# Tuning a nanobody against a nickel superoxide dismutase

The target is the nickel superoxide dismutase of *Colwellia*, possibly a single domain of the full protein. The binding site centers on the target's largely helical stretch from D89 to P100, flanked by A141 to Q144 and by loop residues K27 and Y29.

Target sequence: MLYNIIAKLDKKLHFPVVMAHCDIPCKIYDPINAQISALTIIRMVDLLNELKAKASLTLDDQAQFIRLVNQKESHGIKVKEEIGVIWGDYIKTTQLTLYPELHTLVHNIMLASSQAKQHISRESAQTLLQQVNRFAEIFWATKQVTTFTAICPYPPAEPVIYPNLQA

Starting nanobody: EVQLQESGGGLVQAGGSLRLSCAASGSTVSDSDVGWYRQAPGKQREVVAVIGAGGKIRYVDSVKGRFTISRDNAKNTVYLQMNSLKPEDTAVYYCNVNDTSYGGEEEWGKGTLVTVSS

The two are predicted to dock like this:
Amino acid sequence: MLYNIIAKLDKKLHFPVVMAHCDIPCKIYDPINAQISALTIIRMVDLLNELKAKASLTLDDQAQFIRLVNQKESHGIKVKEEIGVIWGDYIKTTQLTLYPELHTLVHNIMLASSQAKQHISRESAQTLLQQVNRFAEIFWATKQVTTFTAICPYPPAEPVIYPNLQA
Amino acid sequence: EVQLQESGGGLVQAGGSLRLSCAASGSTVSDSDVGWYRQAPGKQREVVAVIGAGGKIRYVDSVKGRFTISRDNAKNTVYLQMNSLKPEDTAVYYCNVNDTSYGGEEEWGKGTLVTVSS
């Protein structure tokens, strides 16, 4: 009886195995998802400001406003998750010794993500991107990969740290 | 599995020298962050010296100019040359290797005792 209940629930409880980059160490770490999420927050702020500039908001505009706010919040959560995984699983004792600023940087990213979630503020979202870019730069340095800065070729057209994989 | 074999600890008079060695297997030292840490009785473990996989080196201030960390990639071994030893350098010294090739695989040695007598 208990085994049948557990087997039936197993179909609905398998989702935790997939969310954390596998229980088996997939060992696939890349800051790009955090960078894209921070860029998405900036884009949501730009679209929210376009709606704010209207003289009056239709019901469809109000629905869009809510969707944009929800997307902004979910991407702030995603920045925290993506940074937290690399910081918690990939970063080890010697990297913390070589980059003693790293814990403070991660904590500042968590605070900046909370600010970017809570406010419609391009400045707050840009601060978050700058800090996520610094984290990405450190990550690639631990892999012996140099980086460069370029303007992303899509909205919001902000500076991004990219790995120099073309050696 | 990463395995570390430490050697070179012992008793030495103040002003003397020792060289610690840490031979690694199951990881490639050139692809790893490597380092030495120490723990004195009743104190927390502290960094002594580290080399990142990319070559960045850091020493704790109290050992700068006296200690030199190095690695020999052909022997897959990390060294700590300790000169001008002081009684406050007395501690158990631990080797640490973090292979970054696969998202980190950190291992600690069992430690080697260094005793500096005055």
């Amino acid at each position: 009886m208990l085994y049948n209940i557990i087997a039936k629930l197993d179909k609905k409880l398998h989702f935790p195995v997939v969310m954390a980059h596998c229980d088996i160490p997939c060992k696939i770490y890349d800051p790009i998802n955090a960078q894209i999420s921070a860029l998405t927050i900036i884009r949501m702020v730009d679209l929210l400001n376009e709606l704010k500039a209207k003289a009056s908001l239709t019901l469809d505009d109000q629905a869009q406003f809510i969707r944009l706010v929800n997307q902004k919040e979910s991407h702030g959560i995603k920045v925290k998750e993506e940074i937290g995984v690399i910081w918690g699983d990939y970063i080890k004792t010697t990297q913390l010794t070589l980059y003693p600023e790293l814990h403070t940087l991660v904590h500042n990213i968590m605070l900046a993500s909370s600010q970017a979630k809570q406010h419609i503020s391009r400045e707050s979202a840009q601060t978050l991107l700058q800090q996520v870019n610094r984290f990405a730069e450190i990550f690639w340095a631990t892999k012996q990969v140099t980086t460069f800065t370029a303007i992303c070729p899509y909205p919001p057209a902000e500076p991004v740290i990219y790995p120099n994989l073309q050696a | 599995e990463v395995q570390l074999q430490e050697s070179g600890g012992g008793l030495v008079q103040a002003g003397g020298s020792l060289r610690l060695s840490c031979a690694a297997s199951g990881s490639t030292v050139s692809d790893s962050d490597v380092g030495w840490y120490r723990q004195a009785p009743g104190k927390q473990r502290e960094v002594v010296a580290v080399i990142g996989a990319g070559g960045k080196i850091r020493y704790v201030d109290s050992v700068k100019g006296r200690f030199t960390i190095s690695r020999d990639n052909a022997k897959n071994t990390v060294y700590l040359q300790m000169n001008s030893l002081k009684p406050e350098d007395t501690a158990v010294y631990y080797c640490n290797v973090n292979d970054t090739s696969y998202g980190g695989e950190e291992e600690w040695g069992k430690g080697t005792l260094v005793t500096v007598s005055s």

Residues are numbered sequentially along each chain, not by an antibody scheme. All structures and effects here were computed rather than measured, by comparing how a predictive model rated each interface. Every change was made to the nanobody and judged against the best design so far.

## 1. V50A

V50, in the nanobody's CDR2, packed against the target's T97 and L98. Shortening it to alanine gave a large predicted gain, and V50A was carried forward.

A50 still touched the same residues. In CDR1, D33 now reached target L98, while D31 and the backbone of S30 formed hydrogen bonds to target Q144. The smaller side chain probably let the helix settle against the nanobody, bringing CDR1 into better contact.

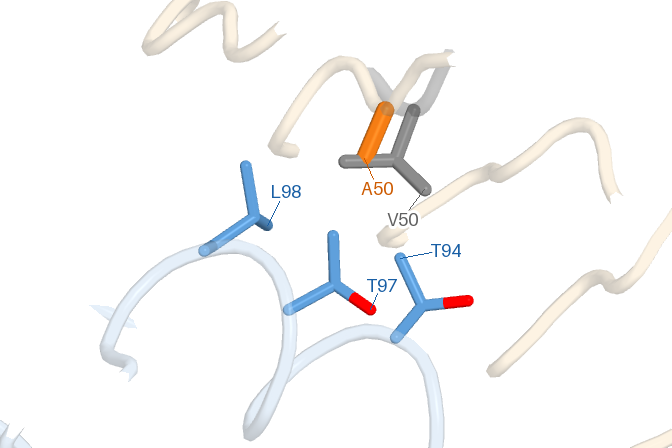
V50A near target T94, T97 and L98, with the old side chain in gray, the new one in orange and target residues in blue. Throughout, dashed lines are the polar contacts of just the one model drawn; the discussion ignores those that don't recur across predictions.

## 2. G54N

G54, also in CDR2, only grazed target Q144. With asparagine there, the nanobody was predicted to bind more tightly, and V50A+G54N became the best design so far.

N54 hydrogen-bonded to the target's Y99 and to the backbone of A141. An amide can both donate and accept hydrogen bonds, which likely suited these polar groups that glycine had left unused.

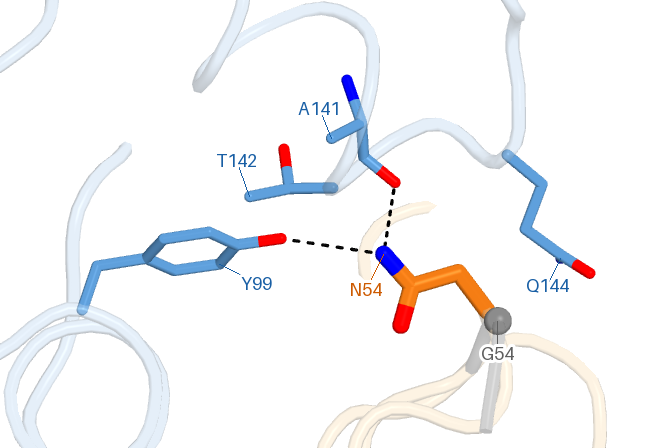
G54N with target Y99, A141, T142 and Q144.

## 3. G103D

In CDR3, G103 brushed the target's K27, Y29, D89, Y90 and K143. Introducing aspartate left predicted binding about the same, so the change was not kept.

D103 only skimmed K27, and the bond from the nanobody's S30 backbone to target Q144 disappeared. Despite the nearby lysine, the new negative charge found no firm partner.

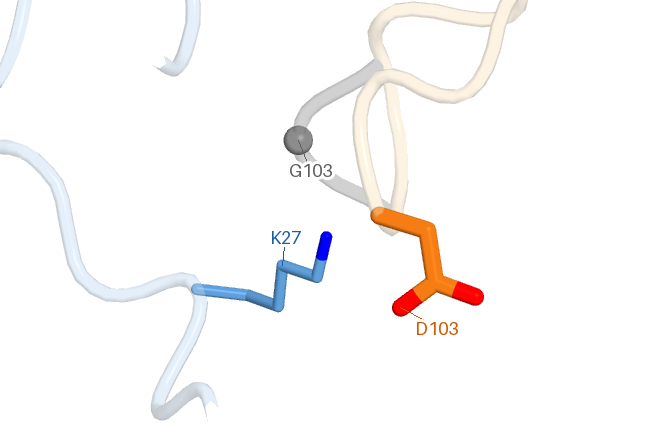
G103D near target K27, with the old binder overlaid on the new pose.

## 4. A50L

A50 rested on target T97 and L98, and this variant replaced it with leucine. The result was a large predicted loss, and alanine stayed.

The model could not place the nanobody with confidence, so there were no reliable contacts to inspect. Given that alanine had also outperformed valine, the space against the helix was probably too tight for leucine.

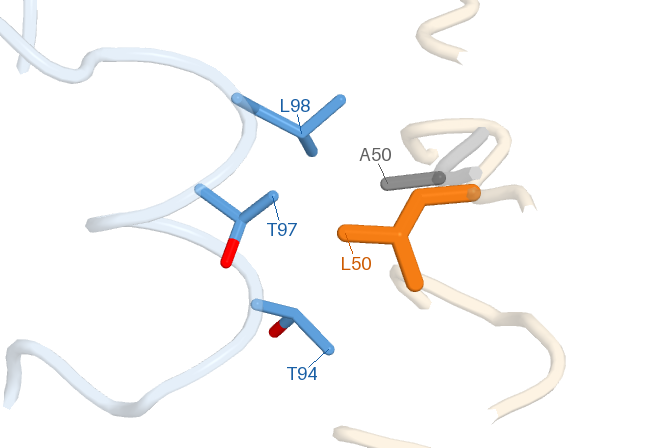
A50L with target T94, T97 and L98.

## 5. Y102R

The CDR3 residue Y102 made only glancing contact with target K27. Arginine had a neutral predicted effect and was not adopted.

R102 was just as loosely associated with K27. Exchanging an aromatic ring for a positive charge made little difference, suggesting that this position lay at the margin of the interface.

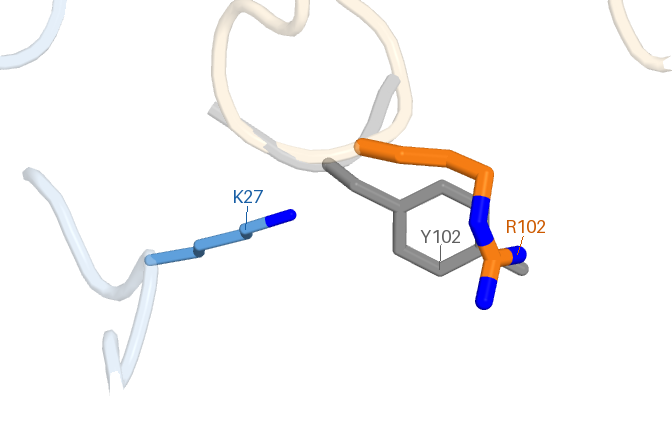
Y102R beside target K27.

## 6. E106Y

E106, in CDR3, packed on target K92 and hydrogen-bonded to the side chain and backbone of target T93. Tyrosine made the nanobody far less likely to bind, by the model, so glutamate was retained.

Y106 still lay against K92, but the bonds to T93 were gone, as was the packing of framework W108 on that threonine. New contacts from nanobody Y37 to the target's T94 backbone and from R58 to target L98 did not compensate. The carboxylate had probably anchored T93 in a way that a bulky phenol could not.

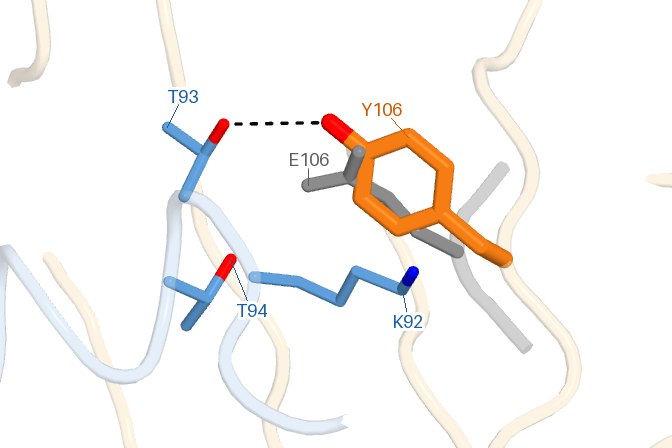
E106Y with target K92, T93 and T94.

## 7. V34T

V34, in CDR1, lay just within reach of target T94. Predicted binding was essentially unchanged with threonine, and valine remained.

T34 touched T94 just as lightly. Threonine resembles valine in shape, and its hydroxyl gained no hydrogen bond to the target.

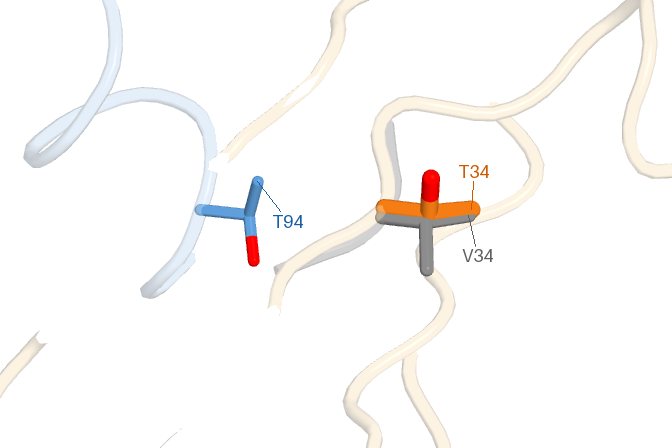
V34T near target T94.

## 8. D33E

The nanobody's D33 packed against target T94, Q95 and L98 and hydrogen-bonded to Q95. Lengthening it to glutamate weakened predicted binding, and the change was dropped.

E33 preserved the packing but lost the hydrogen bond. Since the charge was the same, reach was the likely problem: the extra methylene would have moved the carboxylate out of position for Q95.

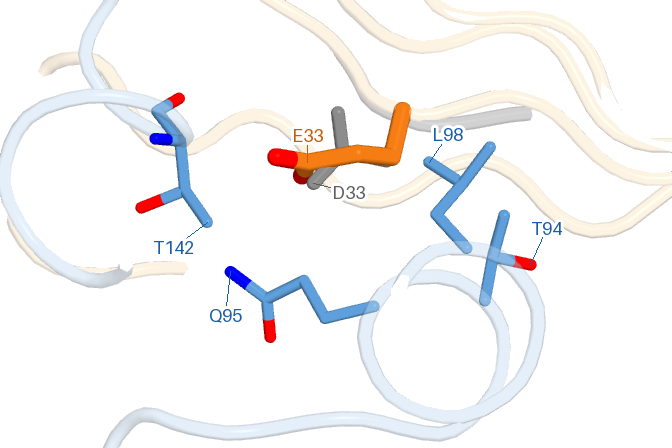
D33E with target T94, Q95, L98 and T142.

## 9. D99S

D99, in CDR3, had no consistent contact with the target. Serine brought neither a predicted gain nor a loss and was not carried forward.

S99 also stayed clear of the target, which probably explains why removing the charge mattered so little.

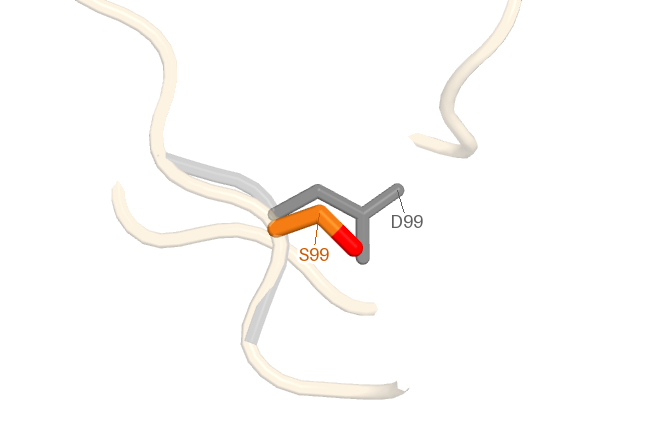
D99S, with no target residue close enough to draw.

## 10. T100V

T100, in CDR3, hydrogen-bonded through its side chain to the target's T142 backbone, and through its own backbone to target K143. With valine, the nanobody was predicted to bind about as well, so threonine stayed.

V100 kept the backbone bond to K143 but had no hydroxyl for T142. That side-chain bond apparently added little, perhaps because water could serve as an equally good partner.

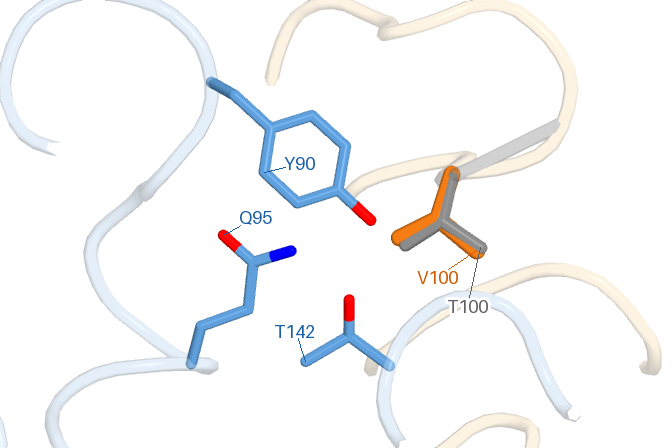
T100V with target Y90, Q95 and T142.

## 11. A50V

This variant restored valine in place of A50, which sat on target T97 and L98, while keeping N54. The predicted effect was negative, and A50 was retained.

V50 pressed on target T94 as well as T97 and L98. Hydrogen bonds to T94 switched from the nanobody's Y37 and N96 to its D33 and N98. R58 gained packing on target T97, but D33 lost its contact with L98. The extra bulk seems to have nudged the helix into a less favorable position, consistent with the earlier variants here.

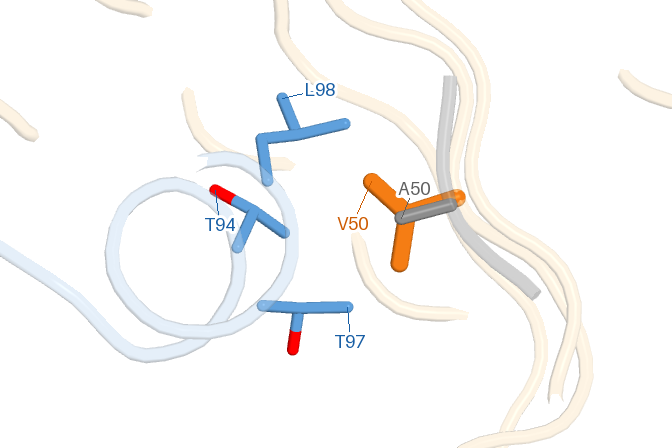
A50V with target T94, T97 and L98.

## 12. G104Y

G104, in CDR3, lightly touched target Y90 and K92. Adding a tyrosine ring made no appreciable difference to predicted binding, and glycine was kept.

Y104 merely brushed K92, although the neighboring G103 gained a backbone hydrogen bond to target K27. The loop apparently accommodated the ring without finding a surface to pack it against.

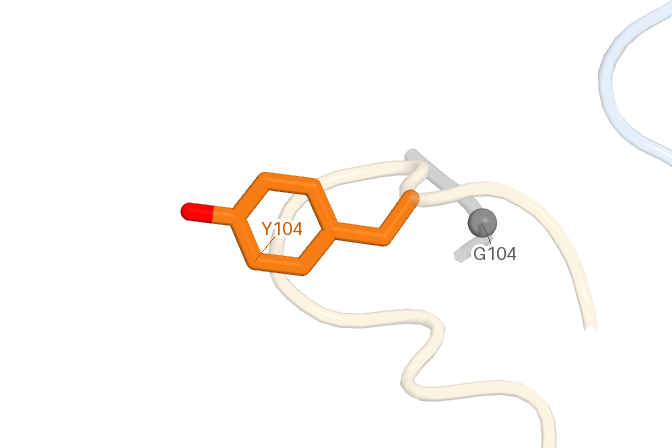
G104Y, with the old binder overlaid on the new pose and no target residue near enough to draw.

## 13. G35P

G35, at the end of CDR1, made faint contact with target T94. Predicted binding was much weaker with proline, and the change was discarded.

No dependable pose emerged, so contacts could not explain the loss. Proline restricts the backbone and lacks an amide hydrogen, so it may have distorted the strand that carries D33 and Y37, or crowded T94.

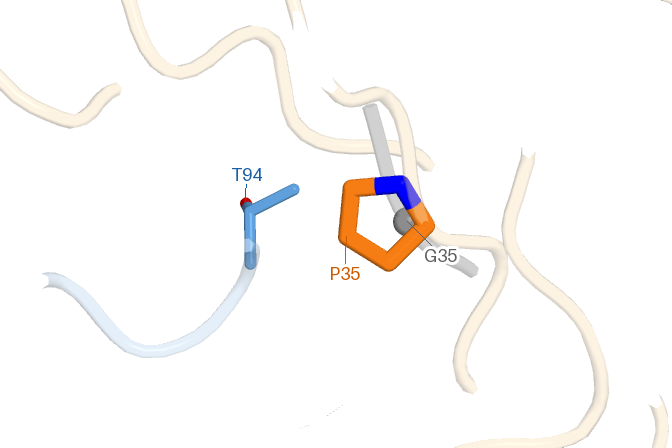
G35P near target T94.

## 14. V34L

V34, with its marginal contact to target T94, was next replaced by leucine. The nanobody was about as likely to bind, by the model, and valine again stayed.

L34 made no closer contact. This side chain usually points into a nanobody's core, which could explain why neither leucine nor threonine affected the interface.

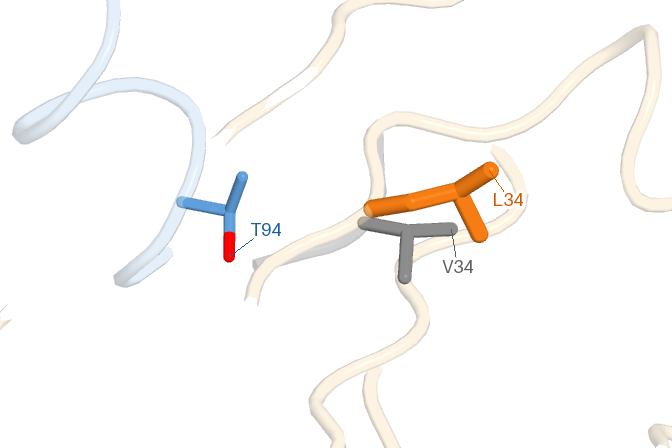
V34L near target T94.

## 15. S30G

S30, in CDR1, used its backbone to hydrogen-bond to target Q144. Removing the side chain left predicted binding roughly level, and the change was not adopted.

G30 only grazed Q144. As with G103D, the backbone bond vanished at no evident cost, so it was probably dispensable.

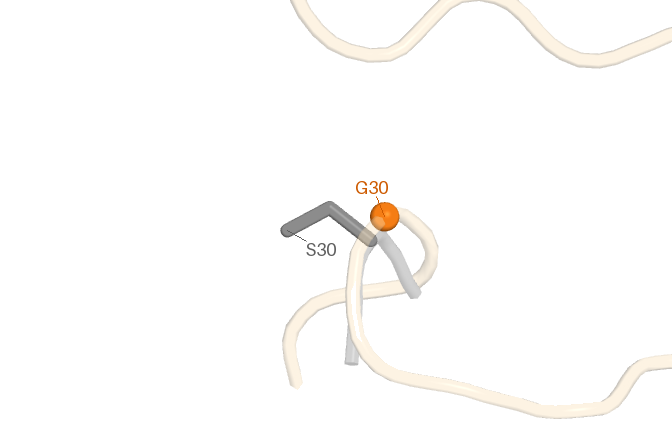
S30G, with no target residue close enough to show.

## 16. N54D

The nanobody's N54 hydrogen-bonded to target Y99 and the backbone of A141. Converting its amide to a carboxylate produced a predicted loss, so asparagine remained.

D54 kept the bond to Y99 but lost the one to A141. A charged aspartate cannot donate a hydrogen bond to a backbone carbonyl. That missing donor could explain why asparagine did better than both aspartate and glycine.

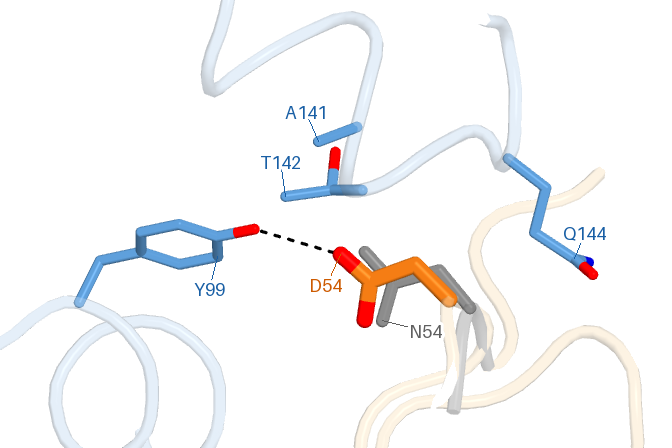
N54D with target Y99, A141, T142 and Q144.

## The best design and what this target wants

The best design overall was V50A+G54N, which had a confidently modelled interface and was predicted to bind far more tightly than the starting nanobody.

Final sequence: EVQLQESGGGLVQAGGSLRLSCAASGSTVSDSDVGWYRQAPGKQREVVAAIGANGKIRYVDSVKGRFTISRDNAKNTVYLQMNSLKPEDTAVYYCNVNDTSYGGEEEWGKGTLVTVSS

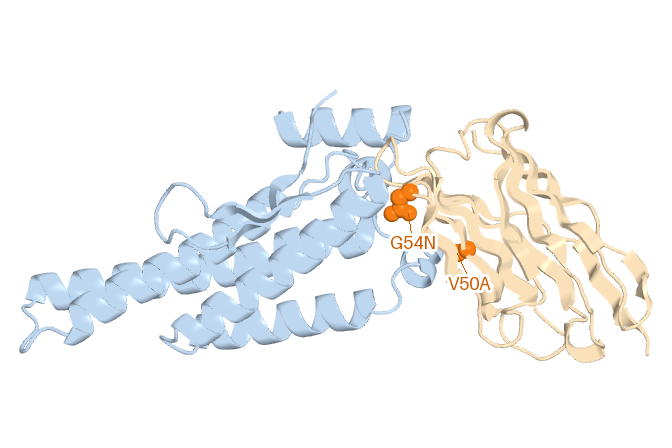
The whole final complex, with the target in pale blue, the nanobody in pale orange and the side chains that differ from the start as orange spheres.

The predictions favor a close fit around the target's helix from T93 to L98, held by well-placed polar groups. On the nanobody, position 50 should be small, with alanine preferred against T97 and L98. Position 54 favors asparagine, whose amide can engage Y99 and the A141 backbone. Position 33 favors the short carboxylate of aspartate for Q95, and position 106 favors glutamate for T93.

Framework residues Y37, V47 and W108 also lined the helix. The nanobody's D31, K56, R58, N96 and N98 added contacts, and its E105 formed a salt bridge with target K27. None of these was varied, so their individual importance is unknown.

The changes tried at nanobody positions 30, 34, 99, 100 and 102 to 104 had little predicted effect. The model argues against extra bulk at 50, proline at 35, a longer acid at 33, an acid in place of the amide at 54 and tyrosine at 106.